# Editing a nanobody against a leotiomyceta Tat pathway signal sequence

Target, Tat pathway signal sequence from leotiomyceta (possibly one domain): MSPYAGGPSDEVDDAWHTLMSSISVRVTQEELEHNGNHRESVALPVGGGNMVWLGVFHQLHCLKMIRQMNYRDHYFSNQTEKAAKDMEVHINHCIEQLRQAVMCQPDTSFTTFVWTHSDPKPVLDVRRFERKCVDWSYFMEGVSSRVVSFEEVDELVNPYFNSTPKNA

Starting nanobody, numbered sequentially along the chain: QVQLVESGGGLVQAGGSLRLSCVVSGSGVRLSRMGWYRQAPGKQRELVAAITSGGTTKYVDSVKGRFTISKDNAKKTVYLQMNSLKPEDTADYFCNLEDKIYEYLDVWGQGTQVTVSS

Modelled complex:
């Protein structure tokens, strides 16, 4: 039984929260440039480096948001109208990001179908799902020293707003 | 479901003090950015004070030195200590929980009335 599966519960929510705790990581400017991106990202004010999300965590964040939207009366009750509209836009973005990721690395393993005695059409066989995967724990060991905590991210301040009070 | 419940409002004379509390409940909820806002009759809701999950605070100029925002992560509670109250502080006070990066949450309490008589 997957700890990530099911409706709202403390167990499922805690599992997703822990999984997402490594979403923000620290990289150097050299690492950003080395990927040939010549990209910039928000600088971290303490400890050096720049904040990024690794693609796999961006995708997992998108899955988490879509799952929570399936239970929106639980997770997103009492939202303002603006927040609800912003969420809709974000979910549409999440779906497109996942579509792109799936197509970028197409999984050619087979999903198979069976005949049953009770259905005139073929039935998808969901029981036989085997695939070779990266050792997730080993992957996370390689990332763990770079993690920027939720608390650290929450302390970030936009330098354009913090330097001089405007329209106070 | 995430819920915020304010308490501690009431009637107080100018120069007095009140302490507002906001209790956050809900499965898997963490205290991200929390804020106190107020709305006087006929006016727009305005930020009064905010506190980040790491404890950094911000105040509107009109309350600096008089109001203190704080939190207790274990009790999932945020507080607003209001000292040297003025009639101009009279308003409905609302607690807000916001996370625009990870959870896309913007949750509000029902409010608690503060009335400062002169």
């Amino acid at each position: 039984m997957s700890p990530y599966a099911g409706g709202p519960s403390d167990e499922v929510d805690d599992a997703w929260h822990t999984l997402m705790s490594s979403i923000s990581v620290r990289v150097t400017q050299e690492e950003l440039e080395h990927n040939g991106n010549h990209r910039e990202s928000v600088a971290l004010p303490v400890g050096g480096g720049n904040m990024v999300w690794l693609g796999v965590f961006h995708q997992l964040h998108c899955l988490k948001m879509i799952r929570q939207m399936n239970y929106r009366d639980h997770y997103f009750s009492n939202q303002t109208e603006k927040a609800a509209k912003d969420m809709e836009v974000h979910i549409n973005h999440c779906i497109e990001q996942l579509r792109q990721a799936v197509m970028c690395q197409p999984d050619t393993s087979f999903t198979t179908f069976v005949w049953t005695h009770s259905d005139p059409k073929p039935v998808l066989d969901v029981r036989r799902f085997e695939r070779k995967c990266v050792d997730w724990s080993y992957f996370m060991e390689g990332v763990s020293s770079r993690v920027v905590s939720f608390e650290e991210v929450d302390e970030l301040v936009n330098p354009y707003f913090n330097s001089t009070p405007k329209n106070a | 479901q995430v819920q915020l419940v304010e308490s501690g409002g009431g009637l107080v004379q100018a120069g007095g003090s009140l302490r507002l509390s906001c209790v956050v409940s809900g499965s898997g909820v963490r205290l991200s950015r929390m804020g106190w806002y107020r709305q006087a009759p006929g006016k727009q809701r305005e930020l009064v004070a905010a506190i980040t999950s790491g404890g950094t605070t911000k105040y509107v100029d009109s309350v600096k030195g008089r109001f203190t925002i704080s939190k207790d992560n274990a009790k999932k509670t945020v507080y607003l200590q209001m000292n040297s109250l003025k009639p101009e502080d009279t308003a409905d006070y609302f607690c807000n929980l916001e996370d625009k990066i990870y959870e896309y949450l913007d949750v509000w309490g029902q409010g608690t009335q503060v009335t400062v008589s002169s």

All structures and binding outcomes here are computed predictions, not measurements.

## Round 1

Is a colleague right that the binder edits Y102→F and Y104→D weaken the starting design?

Yes, predicted binding drops, so the start remains the incumbent. In CDR3, Y102 lies against target I23, W53, F150 and V153, and Y104 against target M65, M87 and H90. The variant cannot be placed reliably, leaving its contacts unknown.

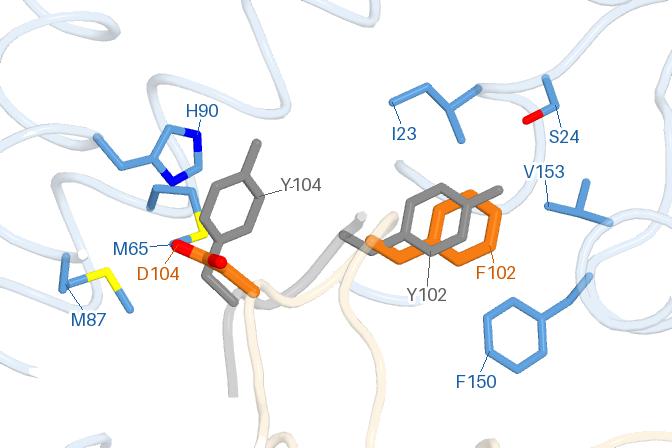
Y102→F and Y104→D near target F150 and H90, with old side chains gray, new ones orange and target residues blue. Each close-up shows one of several predicted models, with close polar atoms joined by dashes; only those that persist from model to model count as bonds in the text.

## Round 2

Does a variant with R33→E and E103→V bind better or worse than the incumbent?

Worse, by prediction. Binder R33 only grazes target D154, but E103 forms a salt bridge with target K64. Both charge changes could hurt, though no trustworthy pose emerges to show it.

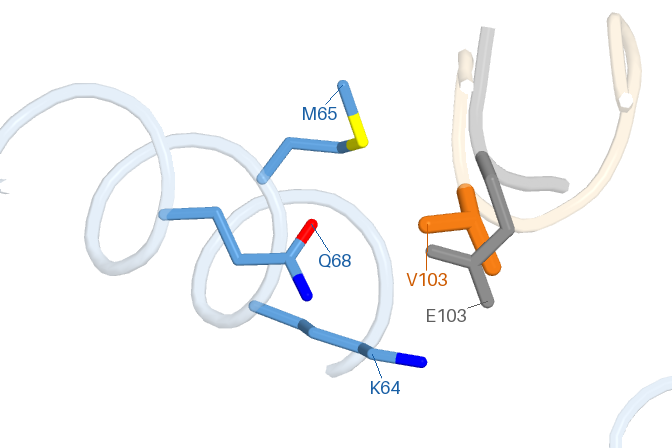
E103→V beside target K64, M65 and Q68.

## Round 3

How should L105→S with D106→V rank against the incumbent?

Far below it in predicted binding. In CDR3, L105 rests on target F76, and D106 has a backbone hydrogen bond with target Q79. Serine may offer too little nonpolar surface, but the new pose is uncertain.

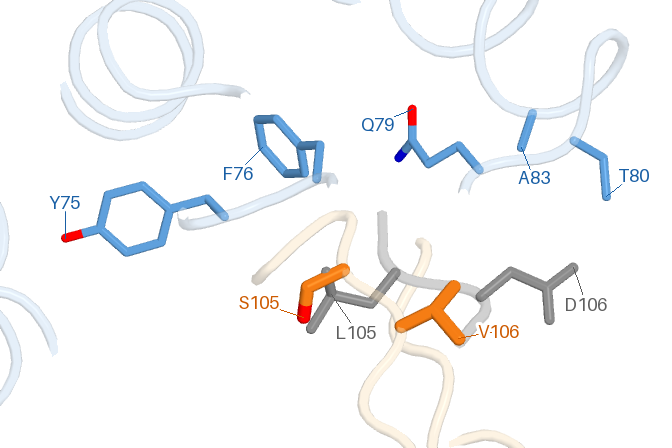
L105→S and D106→V near target F76 and Q79.

## Round 4

Is it true that T52→R with I101→L weakens binding?

No, predicted binding improves, and this becomes the incumbent. In CDR2, T52 hydrogen-bonds to target E155, while the longer arginine reaches the backbone of target D154 and L156. Its positive charge plausibly suits this acidic patch. Binder L101 touches target W53 as isoleucine does, and neither edit is tested alone.

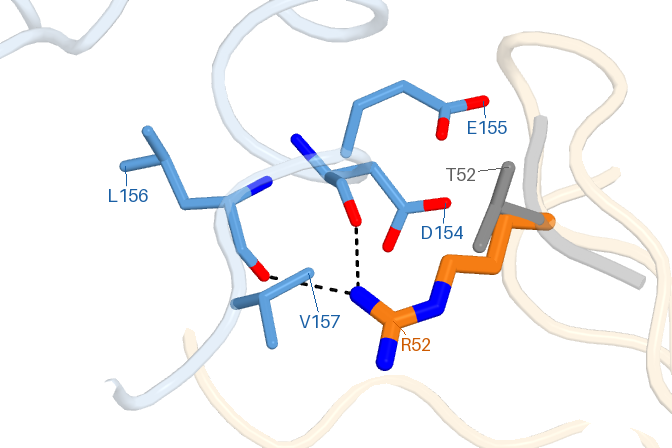
T52→R beside target D154, E155 and L156.

## Round 5

You are deciding whether to order a variant with G28→F, K58→N and Y102→F. Does it bind the target more or less strongly than the incumbent?

Far more strongly in the prediction, and all three edits carry forward. In CDR1, F28 adds a ring against target D13, H74 and Y75, where glycine hardly makes contact. Binder N58 newly meets target A168. F102 keeps its hydrophobic neighbours but gives up a hydrogen bond to target S24. Binder R30 also gains a salt bridge to target D154. The credit cannot be divided among the edits.

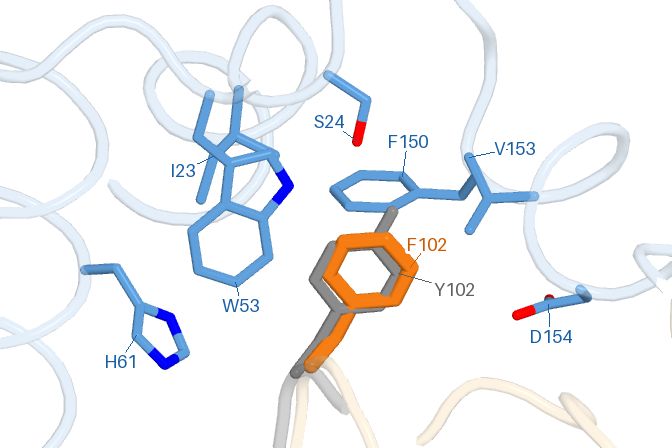
Y102→F among target I23, S24, W53, F150 and V153.

## Round 6

Where does R52→T with T56→S stand against the incumbent?

Far below in modelled binding. Both new CDR2 residues hydrogen-bond to target E155, but arginine's bonds to the backbone of target E155, L156 and N167 disappear. Threonine is probably too short to hold that stretch.

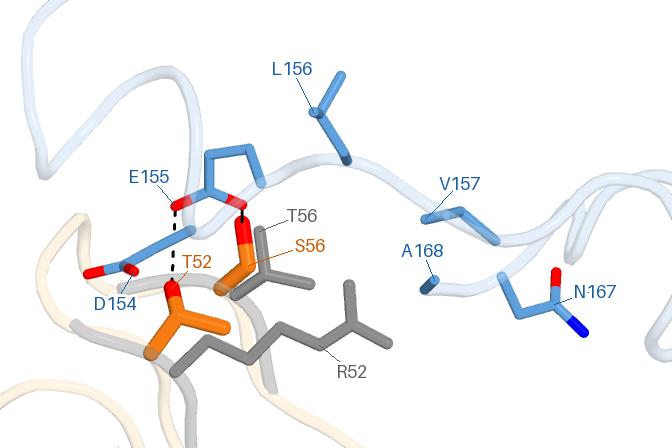
R52→T and T56→S near target E155, L156 and N167.

## Round 7

A colleague expects F28→H with V107→N to bind more poorly. Is that so?

Yes, computed binding falls. Binder H28 keeps target D13 and bonds to D14, but leaves H74 and Y75, suggesting that packing against those rings matters. Binder position 107 stays marginal, though nearby hydrogen bonds to target N78 and Q79 are lost.

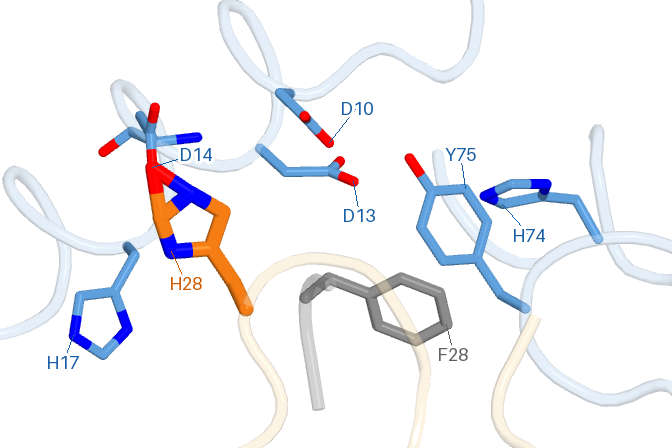
F28→H near target D13, D14, H74 and Y75.

## Round 8

If you ordered Y104→W with V107→L, should you expect better or worse binding?

Neither: predicted binding is about the same, and the incumbent stays. Tryptophan retains target M65, M87 and H90 and adds H61, I91 and C94, but loses tyrosine's hydrogen bond to H90. These changes may offset each other. Binder L107 remains peripheral.

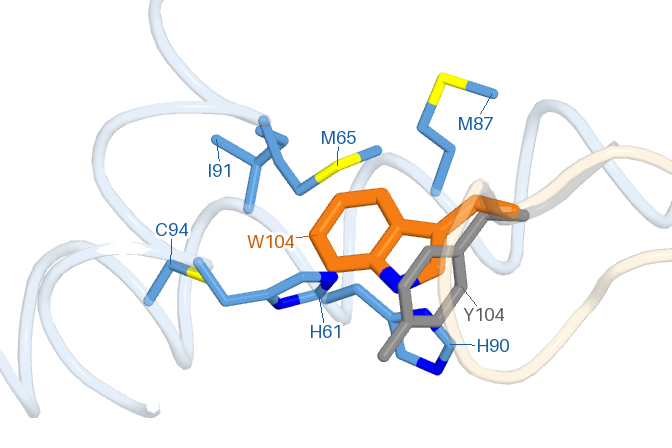
Y104→W among target H61, M65, M87, H90, I91 and C94.

## Round 9

How does a variant with G54→R, Y104→V and D106→N rank?

Far below the incumbent in predicted binding. Binder R54 adds packing against target E151, E152 and E155. However, V104 cannot hydrogen-bond to target H90, and N106 loses the backbone bond with target Q79. Valine probably also fills tyrosine's space poorly.

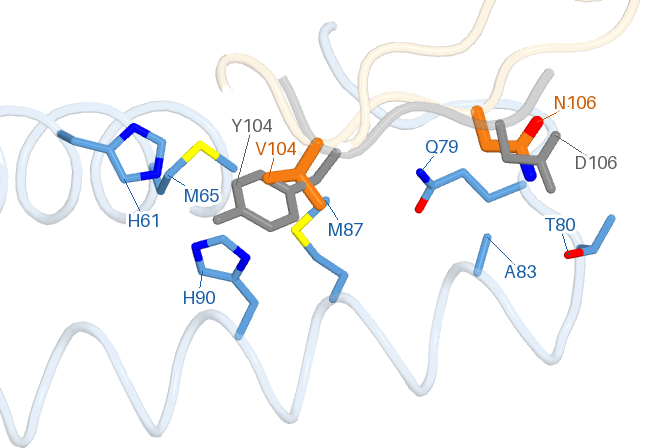
Y104→V and D106→N near target M65, Q79 and H90.

## Round 10

Is it fair to suspect that S32→G with F102→Y binds more poorly?

Yes, far more poorly, the prediction says. Binder position 32 only brushes target D154 either way. Y102 regains its hydrogen bond to target S24, while binder R52 loses its bond to target N167. The contacts do not clearly explain so large a drop.

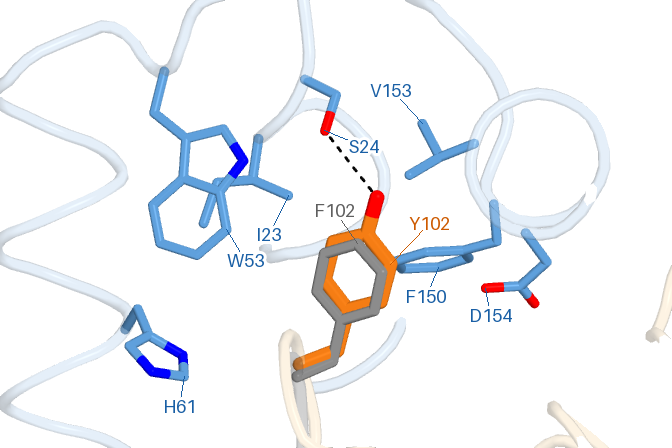
F102→Y among target I23, S24, W53 and F150.

## Round 11

Do S53→R, G54→S and L105→I together raise or lower binding?

They lower predicted binding. Binder R53 turns serine's hydrogen bond with target D154 into a salt bridge, but binder R30 loses its own, so the arginines may compete. S54 still bonds to target E155, whereas I105 loses leucine's contact with target F76.

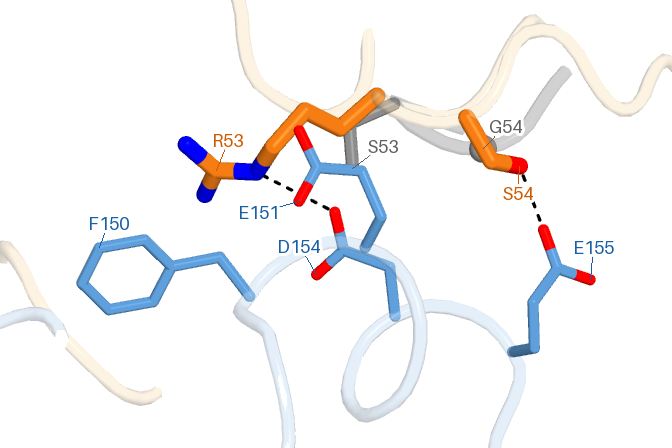
S53→R and G54→S near target E151, D154 and E155.

## Round 12

Where should a variant with L101→I, D106→N and V107→F be placed?

Below the incumbent in computed binding. Binder F107 gains packing against target N78 and Q79, and N106 keeps the backbone bond with target Q79. I101, however, now only skims target W53, and CDR2 loses contacts with target N167 and A168, which may outweigh the gain.

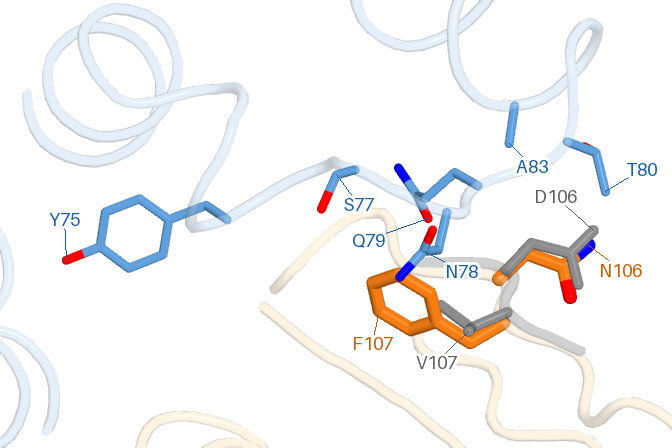
D106→N and V107→F near target S77, N78 and Q79.

## Round 13

Would a colleague be correct that S32→L with Y104→L weakens binding?

Yes, the predicted loss is large. Binder position 32 stays at the edge of the interface. L104 still meets target M65, M87 and H90, but lacks tyrosine's ring and hydrogen bond, so hydrophobicity alone may be insufficient. Binder R30 also loses its salt bridge to target D154.

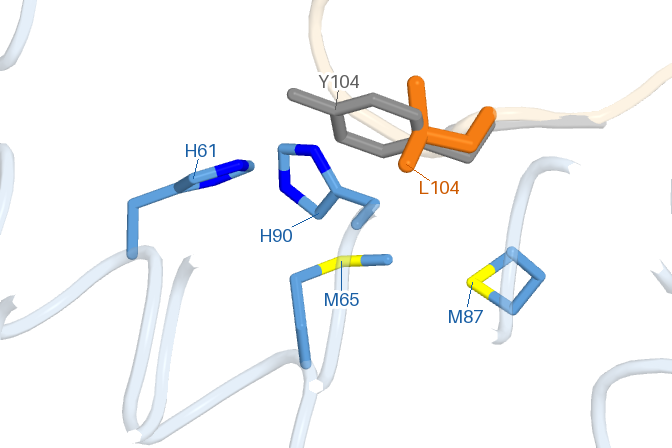
Y104→L among target H61, M65, M87 and H90.

## Round 14

Does a variant with S27→T, T56→D and Y104→I bind better or worse than the incumbent?

Far worse as modelled, and the pose shifts. The edited positions lose their hydrogen bonds to target D10, E155 and H90, respectively. Binder D56 makes no lasting contact, perhaps because target E155 repels its negative charge.

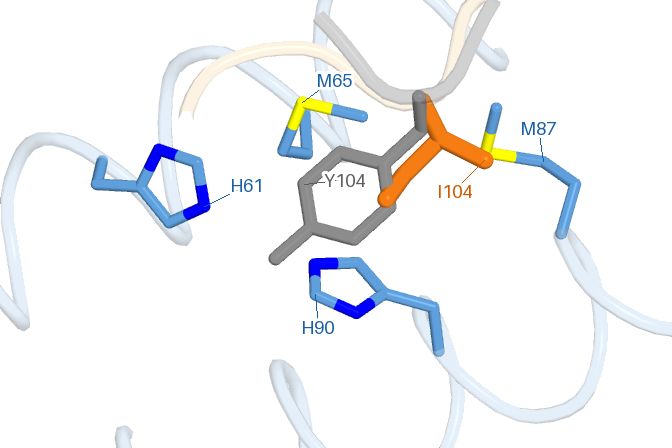
Y104→I among target H61, M65, M87 and H90.

## Round 15

How should Y104→D with D106→I rank against the incumbent?

Far below in predicted binding, although both positions keep their partners. Binder D104 even hydrogen-bonds to target H90, and I106 retains the backbone bond with target Q79. Placing a charge against target M65 and M87 is probably costly, and binder L105 also slips off target F76.

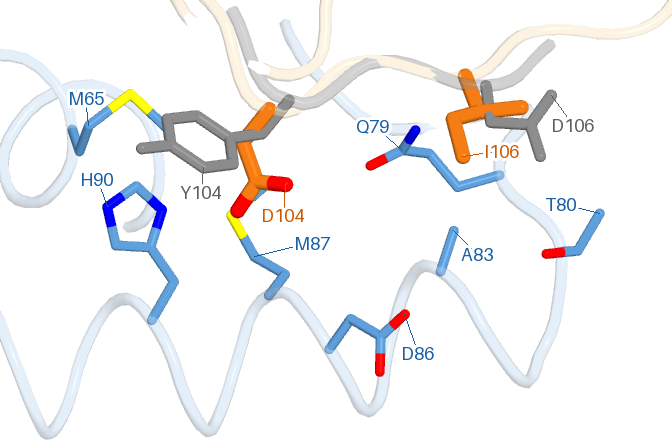
Y104→D and D106→I near target M65, Q79, M87 and H90.

## What this target wants

The best design overall: QVQLVESGGGLVQAGGSLRLSCVVSGSFVRLSRMGWYRQAPGKQRELVAAIRSGGTTNYVDSVKGRFTISKDNAKKTVYLQMNSLKPEDTADYFCNLEDKLFEYLDVWGQGTQVTVSS

It carries G28→F, T52→R, K58→N, I101→L and Y102→F. Its predicted binding is far better than the start's, with moderate confidence in the modelled interface.

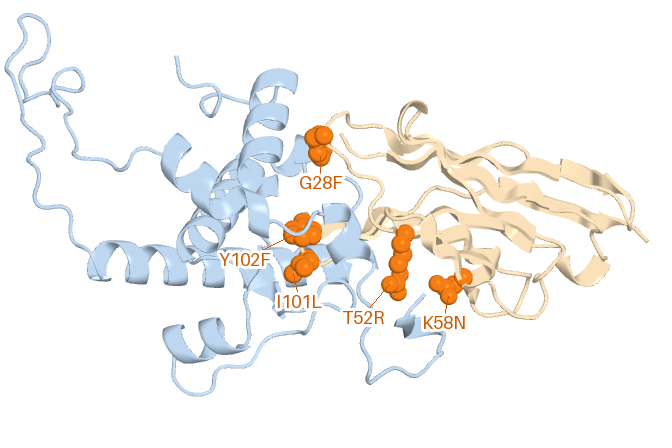
The whole final complex, with the target pale blue, the binder pale orange and side chains that differ from the start as orange spheres.

Because edits always come in groups, preferences at single positions are inferences. In CDR3, the predictions favor phenylalanine at 102 against target I23, W53, F150 and V153, and a large aromatic, tyrosine or tryptophan, at 104 against target M65, M87 and H90. They also favor leucines at 101 and 105 for target W53 and F76, and keeping E103 for target K64.

In CDR2, they favor a long, positive arginine at 52 and small, uncharged residues at 53, 54 and 56 around target D154 and E155. In CDR1, they favor phenylalanine at 28 against target H74 and Y75, with binder R30 free to pair with target D154.

The predictions argue against aliphatic or acidic residues at binder position 104, an acid at 56, and adding a contact at the expense of existing ones.